The surface covered by this binder is a groove between helices on a TraR/DksA family transcriptional regulator from unclassified Streptomyces, and the sequence used may be only one domain of that protein. The covered area is strongly charged, with acidic and basic side chains set close together, and small greasy patches lie between them. A loop region near the end of the chain closes one side. Both the structures and the outcomes described here were computed from models and interface scores; nothing was measured at the bench.

Target sequence: MIMDSPHPEHPPHELSVQQARQWLAREREALQAQLADAERGDQWSESTLLATRTASAQELLTEIDQAAQRLEDGVFGTCERCEKDIPVERLEIRPYVRFCVSCQGLPA

Starting binder, a minibinder of 82 residues: SSLGYYYLLDAAGPIDNPNELERIISRLRERGRRPLSREFREGLEEYAEANVEVARELGRSREVIEVLEEFARELRRVIRAQ

Predicted starting complex, target first:
């Protein structure tokens, strides 16, 4: 759940809907630019690296769309397995993640 | 197991993907000098160290390894500057 931070005794550290939208848009724009470069035949002179970049970007755009849907559904930022909040630092770097570290990691 | 390694890991971002490293570096730079939590910083440092090792174990080409080494060095530099 994303909430305003009303507490007078605490620094604001809660994730807002506006912040989450900005992070998802940033990632989408970066990936779309990456795909556009690949279509023009721009840099990444090694064909293996170019193929990896293209496939990864297409997969991540799908993940970003799904994260945007979670934001519309009011469940963004909540681990899909245990329902605990995903740390804001993790979401700031990768806003499309679905799980907290414990549920993403070994051995599950 | 390396808890910090899994802090960034997800199904769409394999460790030997230079696009993911470059993206992580860009996002860290956008933070400026805001401190990372100790746990998060330690995880990023572990990620930087493991990135090249796994690529070598998987037998990736020298060109891929060299690109990953460059990104790992840059990631460590950005982490330590915060």
């Amino acid at each position: 759940m994303i909430m305003d931070s009303p507490h007078p005794e605490h620094p604001p550290h809660e994730l807002s809907v506006q912040q989450a939208r900005q992070w998802l848009a940033r990632e989408r724009e970066a990936l779309q630019a990456q795909l556009a470069d690949a279509e023009r035949g721009d840099q990444w002179s090694e064909s293996t690296l170019l193929a990896t970049r293209t496939a990864s970007a297409q997969e991540l755009l799908t993940e970003i769309d799904q994260a945007a849907q979670r934001l519309e559904d009011g469940v963004f930022g909540t681990c899909e397995r245990c329902e605990k909040d995903i740390p804001v630092e993790r979401l700031e770097i990768r806003p499309y993640v679905r799980f907290c570290v414990s549920c993403q990691g070994l051995p599950a | 197991s390396s808890l910090g390694y899994y802090y960034l890991l997800d199904a769409a971002g394999p460790i030997d993907n230079p696009n993911e490293l470059e993206r992580i570096i860009s996002r860290l730079r956008e933070r400026g000098r805001r401190p990372l939590s100790r746990e998060f910083r330690e995880g990023l440092e572990e990620y930087a160290e493991a990135n090249v090792e796994v690529a070598r174990e998987l037998g990736r080409s020298r060109e891929v390894i060299e690109v990953l080494e460059e990104f790992a060095r840059e990631l460590r530099r950005v982490i330590r500057a915060q």

In the starting model, the binder's second helix did much of the work. Its Arg27 paired with the target's Glu27, its Arg31 and the nearby Arg34 paired with the target's Glu92, and its Ile24 and Leu28 lay against the target's Ile93. Binder Asn19 hydrogen-bonded to target Arg53, while binder Glu20 formed a salt bridge with target Arg94. Elsewhere, binder Phe40 covered target Glu89, Arg90 and Ile93, and binder Val64 met target Leu49. This starting binder was the first baseline, and each design below changed one residue of the baseline current at the time.

The first design carried R60E, a charge reversal in a binder loop. The original Arg60 made only faint contact with the target's Thr48 and Thr52. Predicted affinity was essentially unchanged, so the baseline stayed as it was. The new Glu60 had no lasting contact with the target. That fits a position where the original side chain had little to lose.

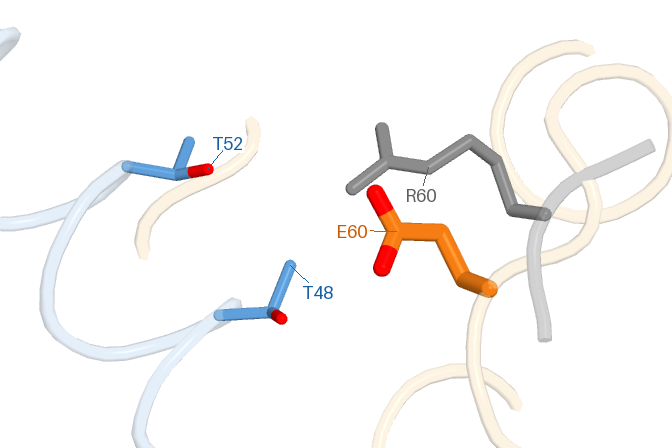
Close-up of R60E on the binder, with the old side chain in gray, the new one in orange and target residues Thr48 and Thr52 in blue. These views use one predicted model apiece and draw its polar contacts as dashes; only those that persist from model to model count as bonds in the text.

Next came R23Y, on the binder's second helix. Arg23 formed a salt bridge with the target's Glu27 and also lay against target Leu31. With tyrosine there, the modelled interaction got weaker, and the mutation was dropped. The model gave no placement of Tyr23 reliable enough to read contacts from. The loss of a positive charge facing Glu27 is a likely contributor, since tyrosine is neutral.

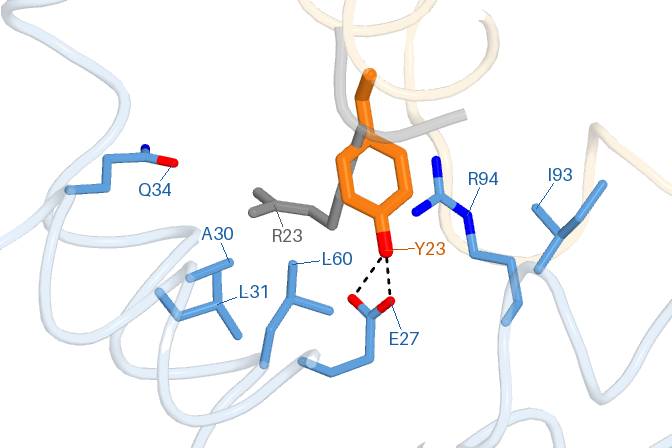
Close-up of R23Y on the binder, with target residues Glu27, Ala30, Leu31, Gln34, Leu60, Ile93 and Arg94.

A12G was a small change in the loop after the binder's first helix, removing a single methyl group. Ala12 had brushed the target's Ser56, Leu60 and Glu63 without holding firmly to any of them. The modelled interface improved, and A12G became part of the baseline. Gly12 itself kept only a light touch on Glu63, but the whole binder settled into a somewhat different pose. The gain may therefore come from the smaller residue allowing that shift, though the local contacts don't prove it.

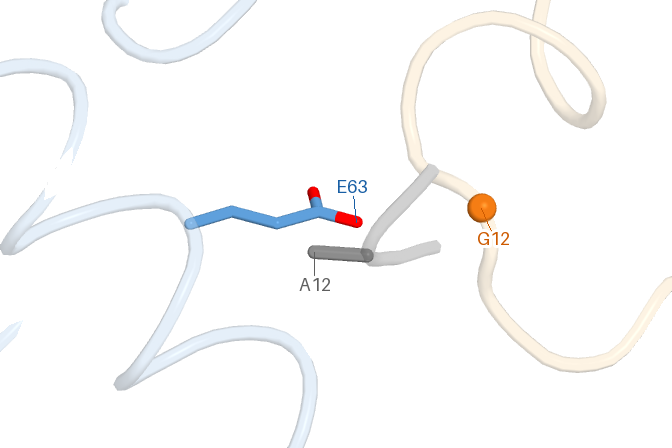
Close-up of A12G, with the old binder laid onto the new pose and target residue Glu63 shown.

The next design added I24V to the new baseline. Ile24, on the second helix, rested against the target's Ile93 and Arg94. Trimming it to valine gave a stronger modelled interaction, and this mutation was also carried forward. Val24 kept both neighbors, and binder Glu22 gained a hydrogen bond to target Gln34. Valine is a slightly smaller hydrophobic residue than isoleucine, so it probably kept the greasy contact while taking up less room.

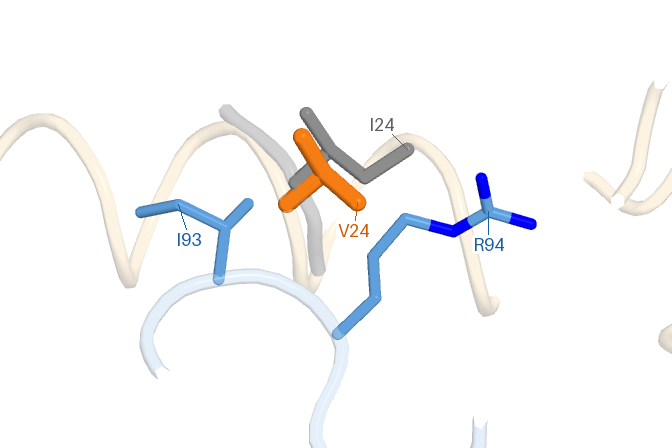
Close-up of I24V on the binder, with target residues Ile93 and Arg94.

R31S tested the second helix farther along. Arg31 lay along the target's Glu92 and formed a salt bridge with it. Predicted affinity fell sharply, and the baseline was kept. Ser31 could not be placed with confidence, so its new contacts are unknown. Still, serine is short and uncharged and can't replace arginine's attraction to an acidic residue, which is the likeliest reason for the loss.

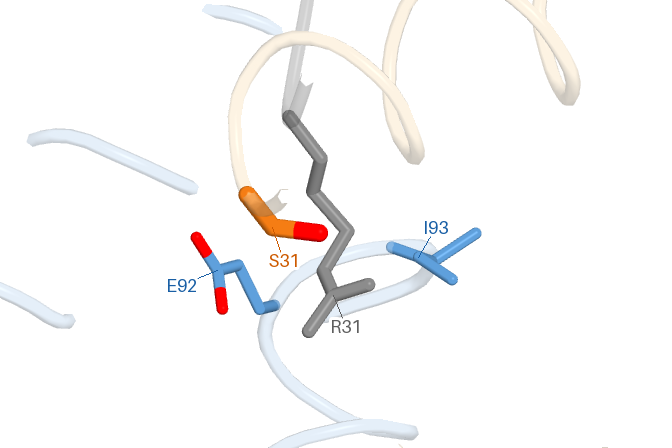
Close-up of R31S on the binder, with target residues Glu92 and Ile93.

Position 23 was then revisited with R23D. In the current baseline, Arg23 still paired with target Glu27 and rested on target Ala30, but it also sat near target Arg26, a residue of the same charge. The modelled interface deteriorated severely, and the mutation was not kept. No trustworthy position emerged for Asp23. Swapping a positive charge for a negative one beside Glu27 would turn attraction into repulsion, and that probably outweighed any relief near Arg26.

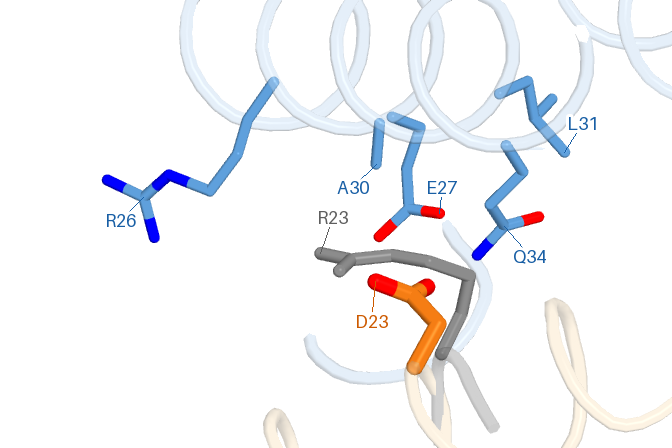
Close-up of R23D on the binder, with target residues Arg26, Glu27, Ala30, Leu31 and Gln34.

R27W replaced one of the busiest side chains on the binder. Arg27 formed a salt bridge with target Glu27, hydrogen-bonded to the backbone of target Glu92, and lay against target Arg26, Glu27 and Ile93, despite carrying the same charge as Arg26. With tryptophan, the modelled interaction became far weaker, and the baseline was unchanged. Trp27 had no dependable placement. A large neutral ring can cover a greasy neighbor such as Ile93, but it can't supply the charge that Glu27 had been paired with, a plausible cause of the drop.

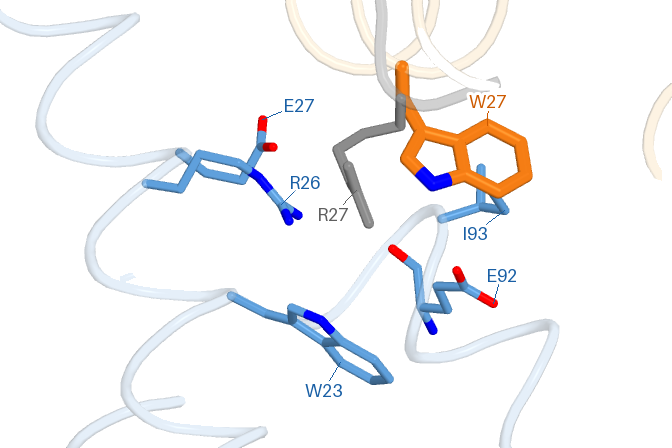
Close-up of R27W, with the variant laid onto the earlier design's pose and target residues Trp23, Arg26, Glu27, Glu92 and Ile93 shown.

N19D changed the binder residue near the start of the second helix. Asn19 hydrogen-bonded to target Gln34 and Arg53, including Arg53's backbone, and nestled against target Arg53, Ser56 and Ala57. Predicted affinity decreased, so asparagine stayed. Asp19 kept a hydrogen bond to Gln34 and formed a new salt bridge with Arg53. The binder also shifted: Tyr7 and Leu8 gained contacts, while Asn17, Pro18 and Glu20 each lost one. The added charge pairing apparently did not make up for the rest of the rearrangement.

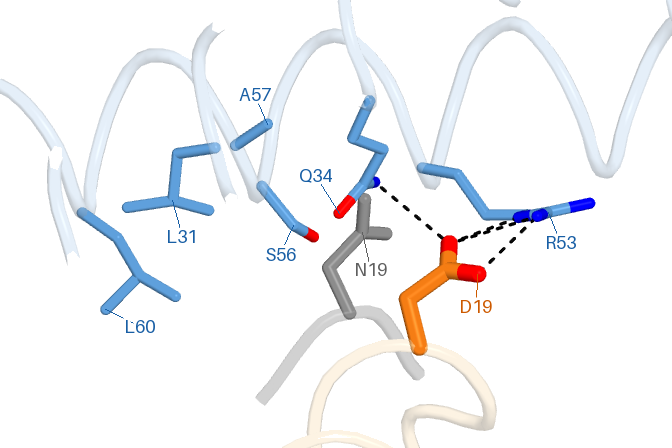
Close-up of N19D on the binder, with target residues Leu31, Gln34, Arg53, Ser56, Ala57 and Leu60.

The same asparagine was next replaced by a greasy ring in N19F, putting at stake its hydrogen bonds to target Gln34 and Arg53. The modelled interface was much worse, and the mutation was set aside. Phe19 did lie against Gln34, Arg53 and Ser56, but phenylalanine's side chain can't form ordinary hydrogen bonds. The pose moved as well, and binder Glu22 lost its bond to Gln34 while binder Val64 lost its contact with target Thr52. Losing polar partners is the likely cost here.

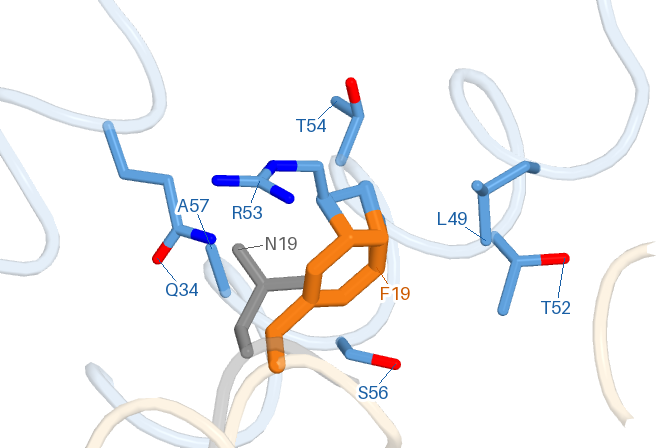
Close-up of N19F on the binder, with target residues Gln34, Leu49, Thr52, Arg53, Thr54, Ser56 and Ala57.

R60M returned to the binder loop, where Arg60 in the current baseline had no lasting contact with the target. Even so, predicted affinity dropped by a large margin, and Arg60 remained. Met60 touched nothing steadily either. The binder's pose shifted, Tyr6 and Tyr7 gained contact with target Val101, and Asn19 lost its hydrogen bonds to Gln34 and to the backbone of Arg53. Those distant losses accompany the result, but the contacts at position 60 don't explain it.

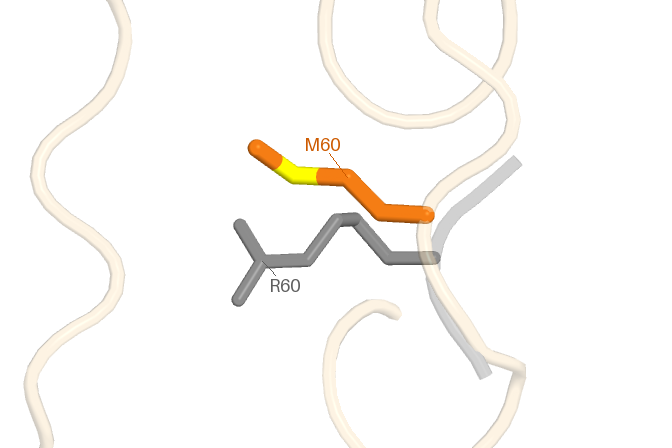
Close-up of R60M, with the old binder laid onto the new pose and no target residue close enough to be drawn.

N19Y offered a ring that also carries a hydroxyl group, in place of the asparagine bonded to target Gln34 and Arg53. The modelled interaction was again greatly weakened, and the baseline held. There was no reliable pose for Tyr19, so whether its hydroxyl found a partner can't be said. Its bulk is a reasonable suspect, since tyrosine is much larger than the asparagine that fitted there.

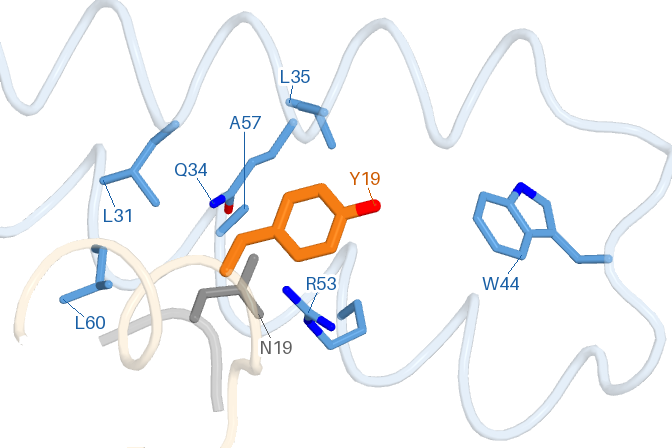
Close-up of N19Y, with the variant laid onto the earlier design's pose and target residues Leu31, Gln34, Leu35, Trp44, Arg53, Ala57 and Leu60 shown.

R27D reversed the charge of the binder arginine that paired with target Glu27 and bonded to the backbone of target Glu92. The outcome was a steep deterioration of the modelled interface, and Arg27 was retained. Asp27 was not placed confidently. An acidic side chain near Glu27 would be expected to repel it, so the loss fits simple charge chemistry.

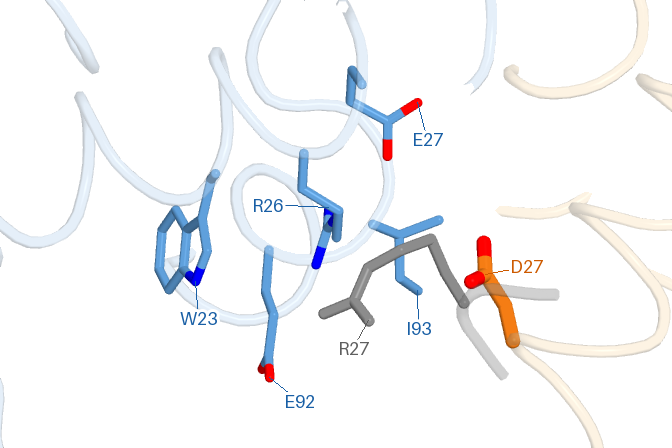
Close-up of R27D on the binder, with target residues Trp23, Arg26, Glu27, Glu92 and Ile93.

R34M took the charge from a binder loop residue whose one listed contact was a salt bridge with target Glu92. Predicted affinity was far lower, and the mutation went no further. Met34 made no steady contact with the target. The pose shifted too, costing binder Pro18 its contact with target Arg53 and binder Asn19 its hydrogen bonds there. Methionine is uncharged, so the lost pairing with Glu92 probably mattered, although the wider shift may have added to the damage.

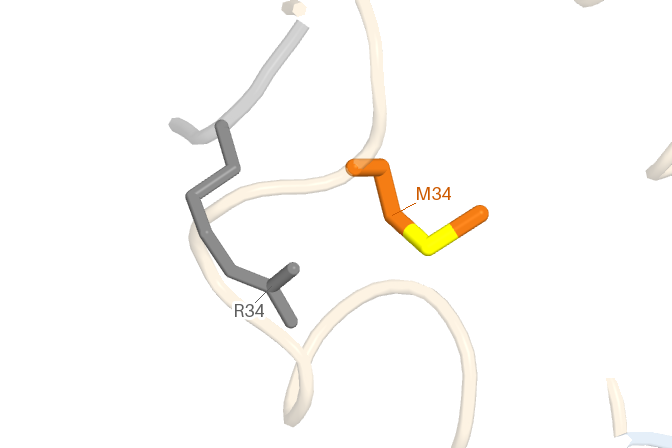
Close-up of R34M, with the old binder laid onto the new pose and no target residue close enough to be drawn.

N19W placed the largest natural side chain where Asn19 had bonded to target Gln34 and Arg53. Much weaker modelled binding followed, and asparagine was kept. Trp19 lay against target Leu31, Gln34, Arg53 and Ala57, so it was not short of contact. However, the asparagine's hydrogen bonds were gone, the pose had moved, and binder Pro18, Glu20 and Glu22 each lost a contact. Surface coverage seems a poor substitute for polar pairing at this spot.

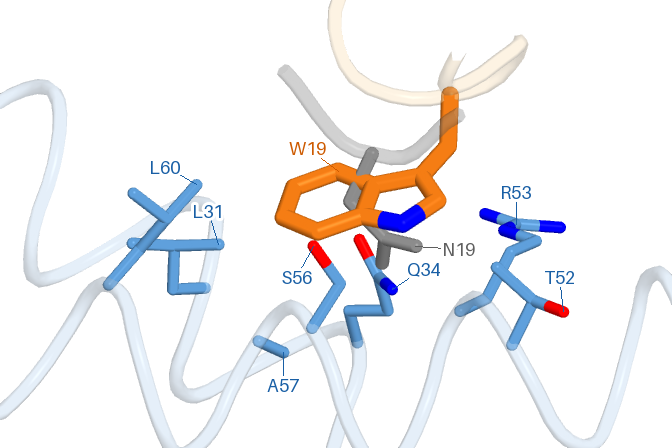
Close-up of N19W on the binder, with target residues Leu31, Gln34, Thr52, Arg53, Ser56, Ala57 and Leu60.

R27Y tried a smaller aromatic residue, with a hydroxyl group, at the arginine that paired with target Glu27. The modelled interface deteriorated heavily once more, leaving the baseline alone. Tyr27 had no pose firm enough to interpret. Like tryptophan, it lacks the positive charge, which remains the simplest explanation.

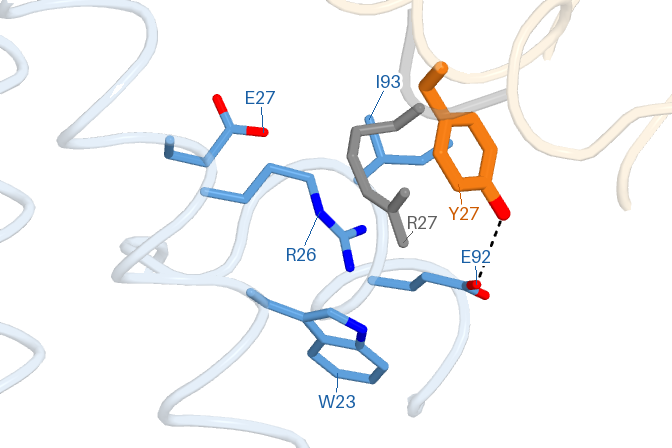
Close-up of R27Y on the binder, with target residues Trp23, Arg26, Glu27, Glu92 and Ile93.

R23N put a short, neutral, polar residue where Arg23 had paired with target Glu27 while sitting close to the like-charged target Arg26. Predicted affinity increased, and R23N joined the baseline. Asn23 gave up the salt bridge but hydrogen-bonded to target Gln34. Elsewhere, the backbone of binder Asp10 gained a hydrogen bond to target Arg98, and binder Glu20 came to rest on target Arg94. Asparagine and aspartate are close in size, so the contrast with R23D suggests that the negative charge was the trouble there.

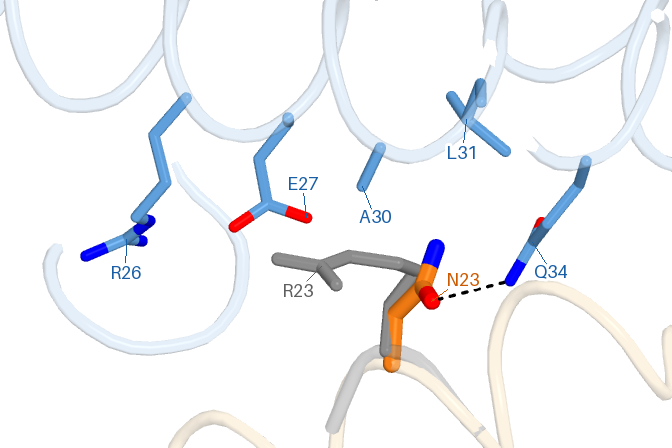
Close-up of R23N on the binder, with target residues Arg26, Glu27, Ala30, Leu31 and Gln34.

R60E was then tested again, this time on the updated baseline, where Arg60 had no steady partner on the target. The modelled interaction became far weaker, and the mutation was rejected. Glu60 also lacked a steady contact, but the pose shifted: binder Tyr7 lost its contact with target Gln104, and binder Asp10 lost both its backbone bond to Arg98 and its contact with target Phe99. The same mutation had made little difference in the starting binder, so its effect depended on the surrounding design. The local contacts don't show why.

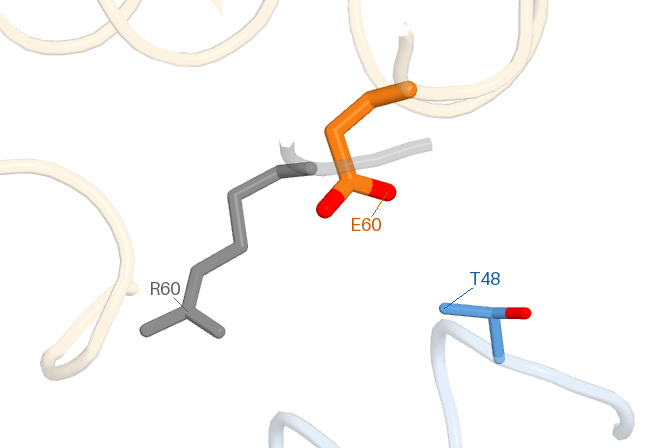
Close-up of R60E on the updated baseline, with target residue Thr48.

The best design overall therefore carried A12G+I24V+R23N, and its modelled interface was far better than that of the starting binder.

Final binder: SSLGYYYLLDAGGPIDNPNELENVISRLRERGRRPLSREFREGLEEYAEANVEVARELGRSREVIEVLEEFARELRRVIRAQ

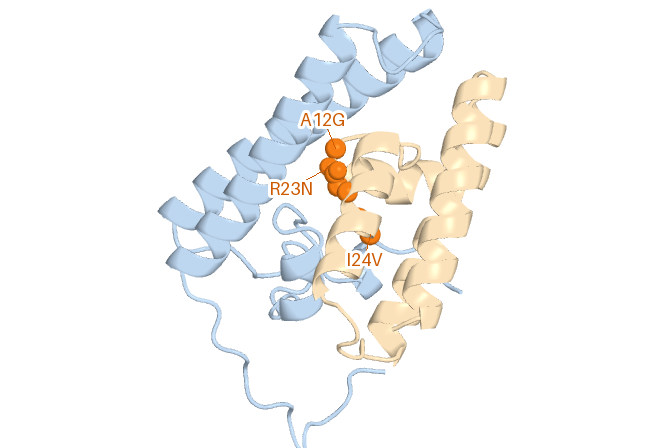
The whole final complex, with the target in pale blue, the binder in pale orange and the side chains that differ from the start as orange spheres.

What this target wants, as far as the predictions show, is positive charge in the right places. They favor arginine at binder positions 27, 31 and 34, facing target Glu27 and Glu92. At position 27, tryptophan, tyrosine and aspartate were all heavily penalized; at 31 and 34, only serine and methionine were tried, so lysine remains an open question.

Position 19 favored asparagine, a compact polar residue that can bond to Gln34 and Arg53. Aromatic residues there were strongly disfavored, even when they covered plenty of surface, and aspartate was also worse despite its salt bridge. At position 23, the predictions favored asparagine over arginine, while tyrosine and aspartate did worse than arginine. A salt bridge is thus not always the best choice, even beside an acidic residue.

Small adjustments helped too: valine at position 24 against Ile93 and Arg94, and glycine at position 12 near Glu63. Position 60 is best left as arginine in the later designs, for reasons the contacts leave unclear. Other contacts in the final model, such as binder Glu20 with target Arg94 and Tyr96, binder Asp10 with target Arg81, and binder Phe40 with target Ile93, look worth preserving, but no mutation tested them directly.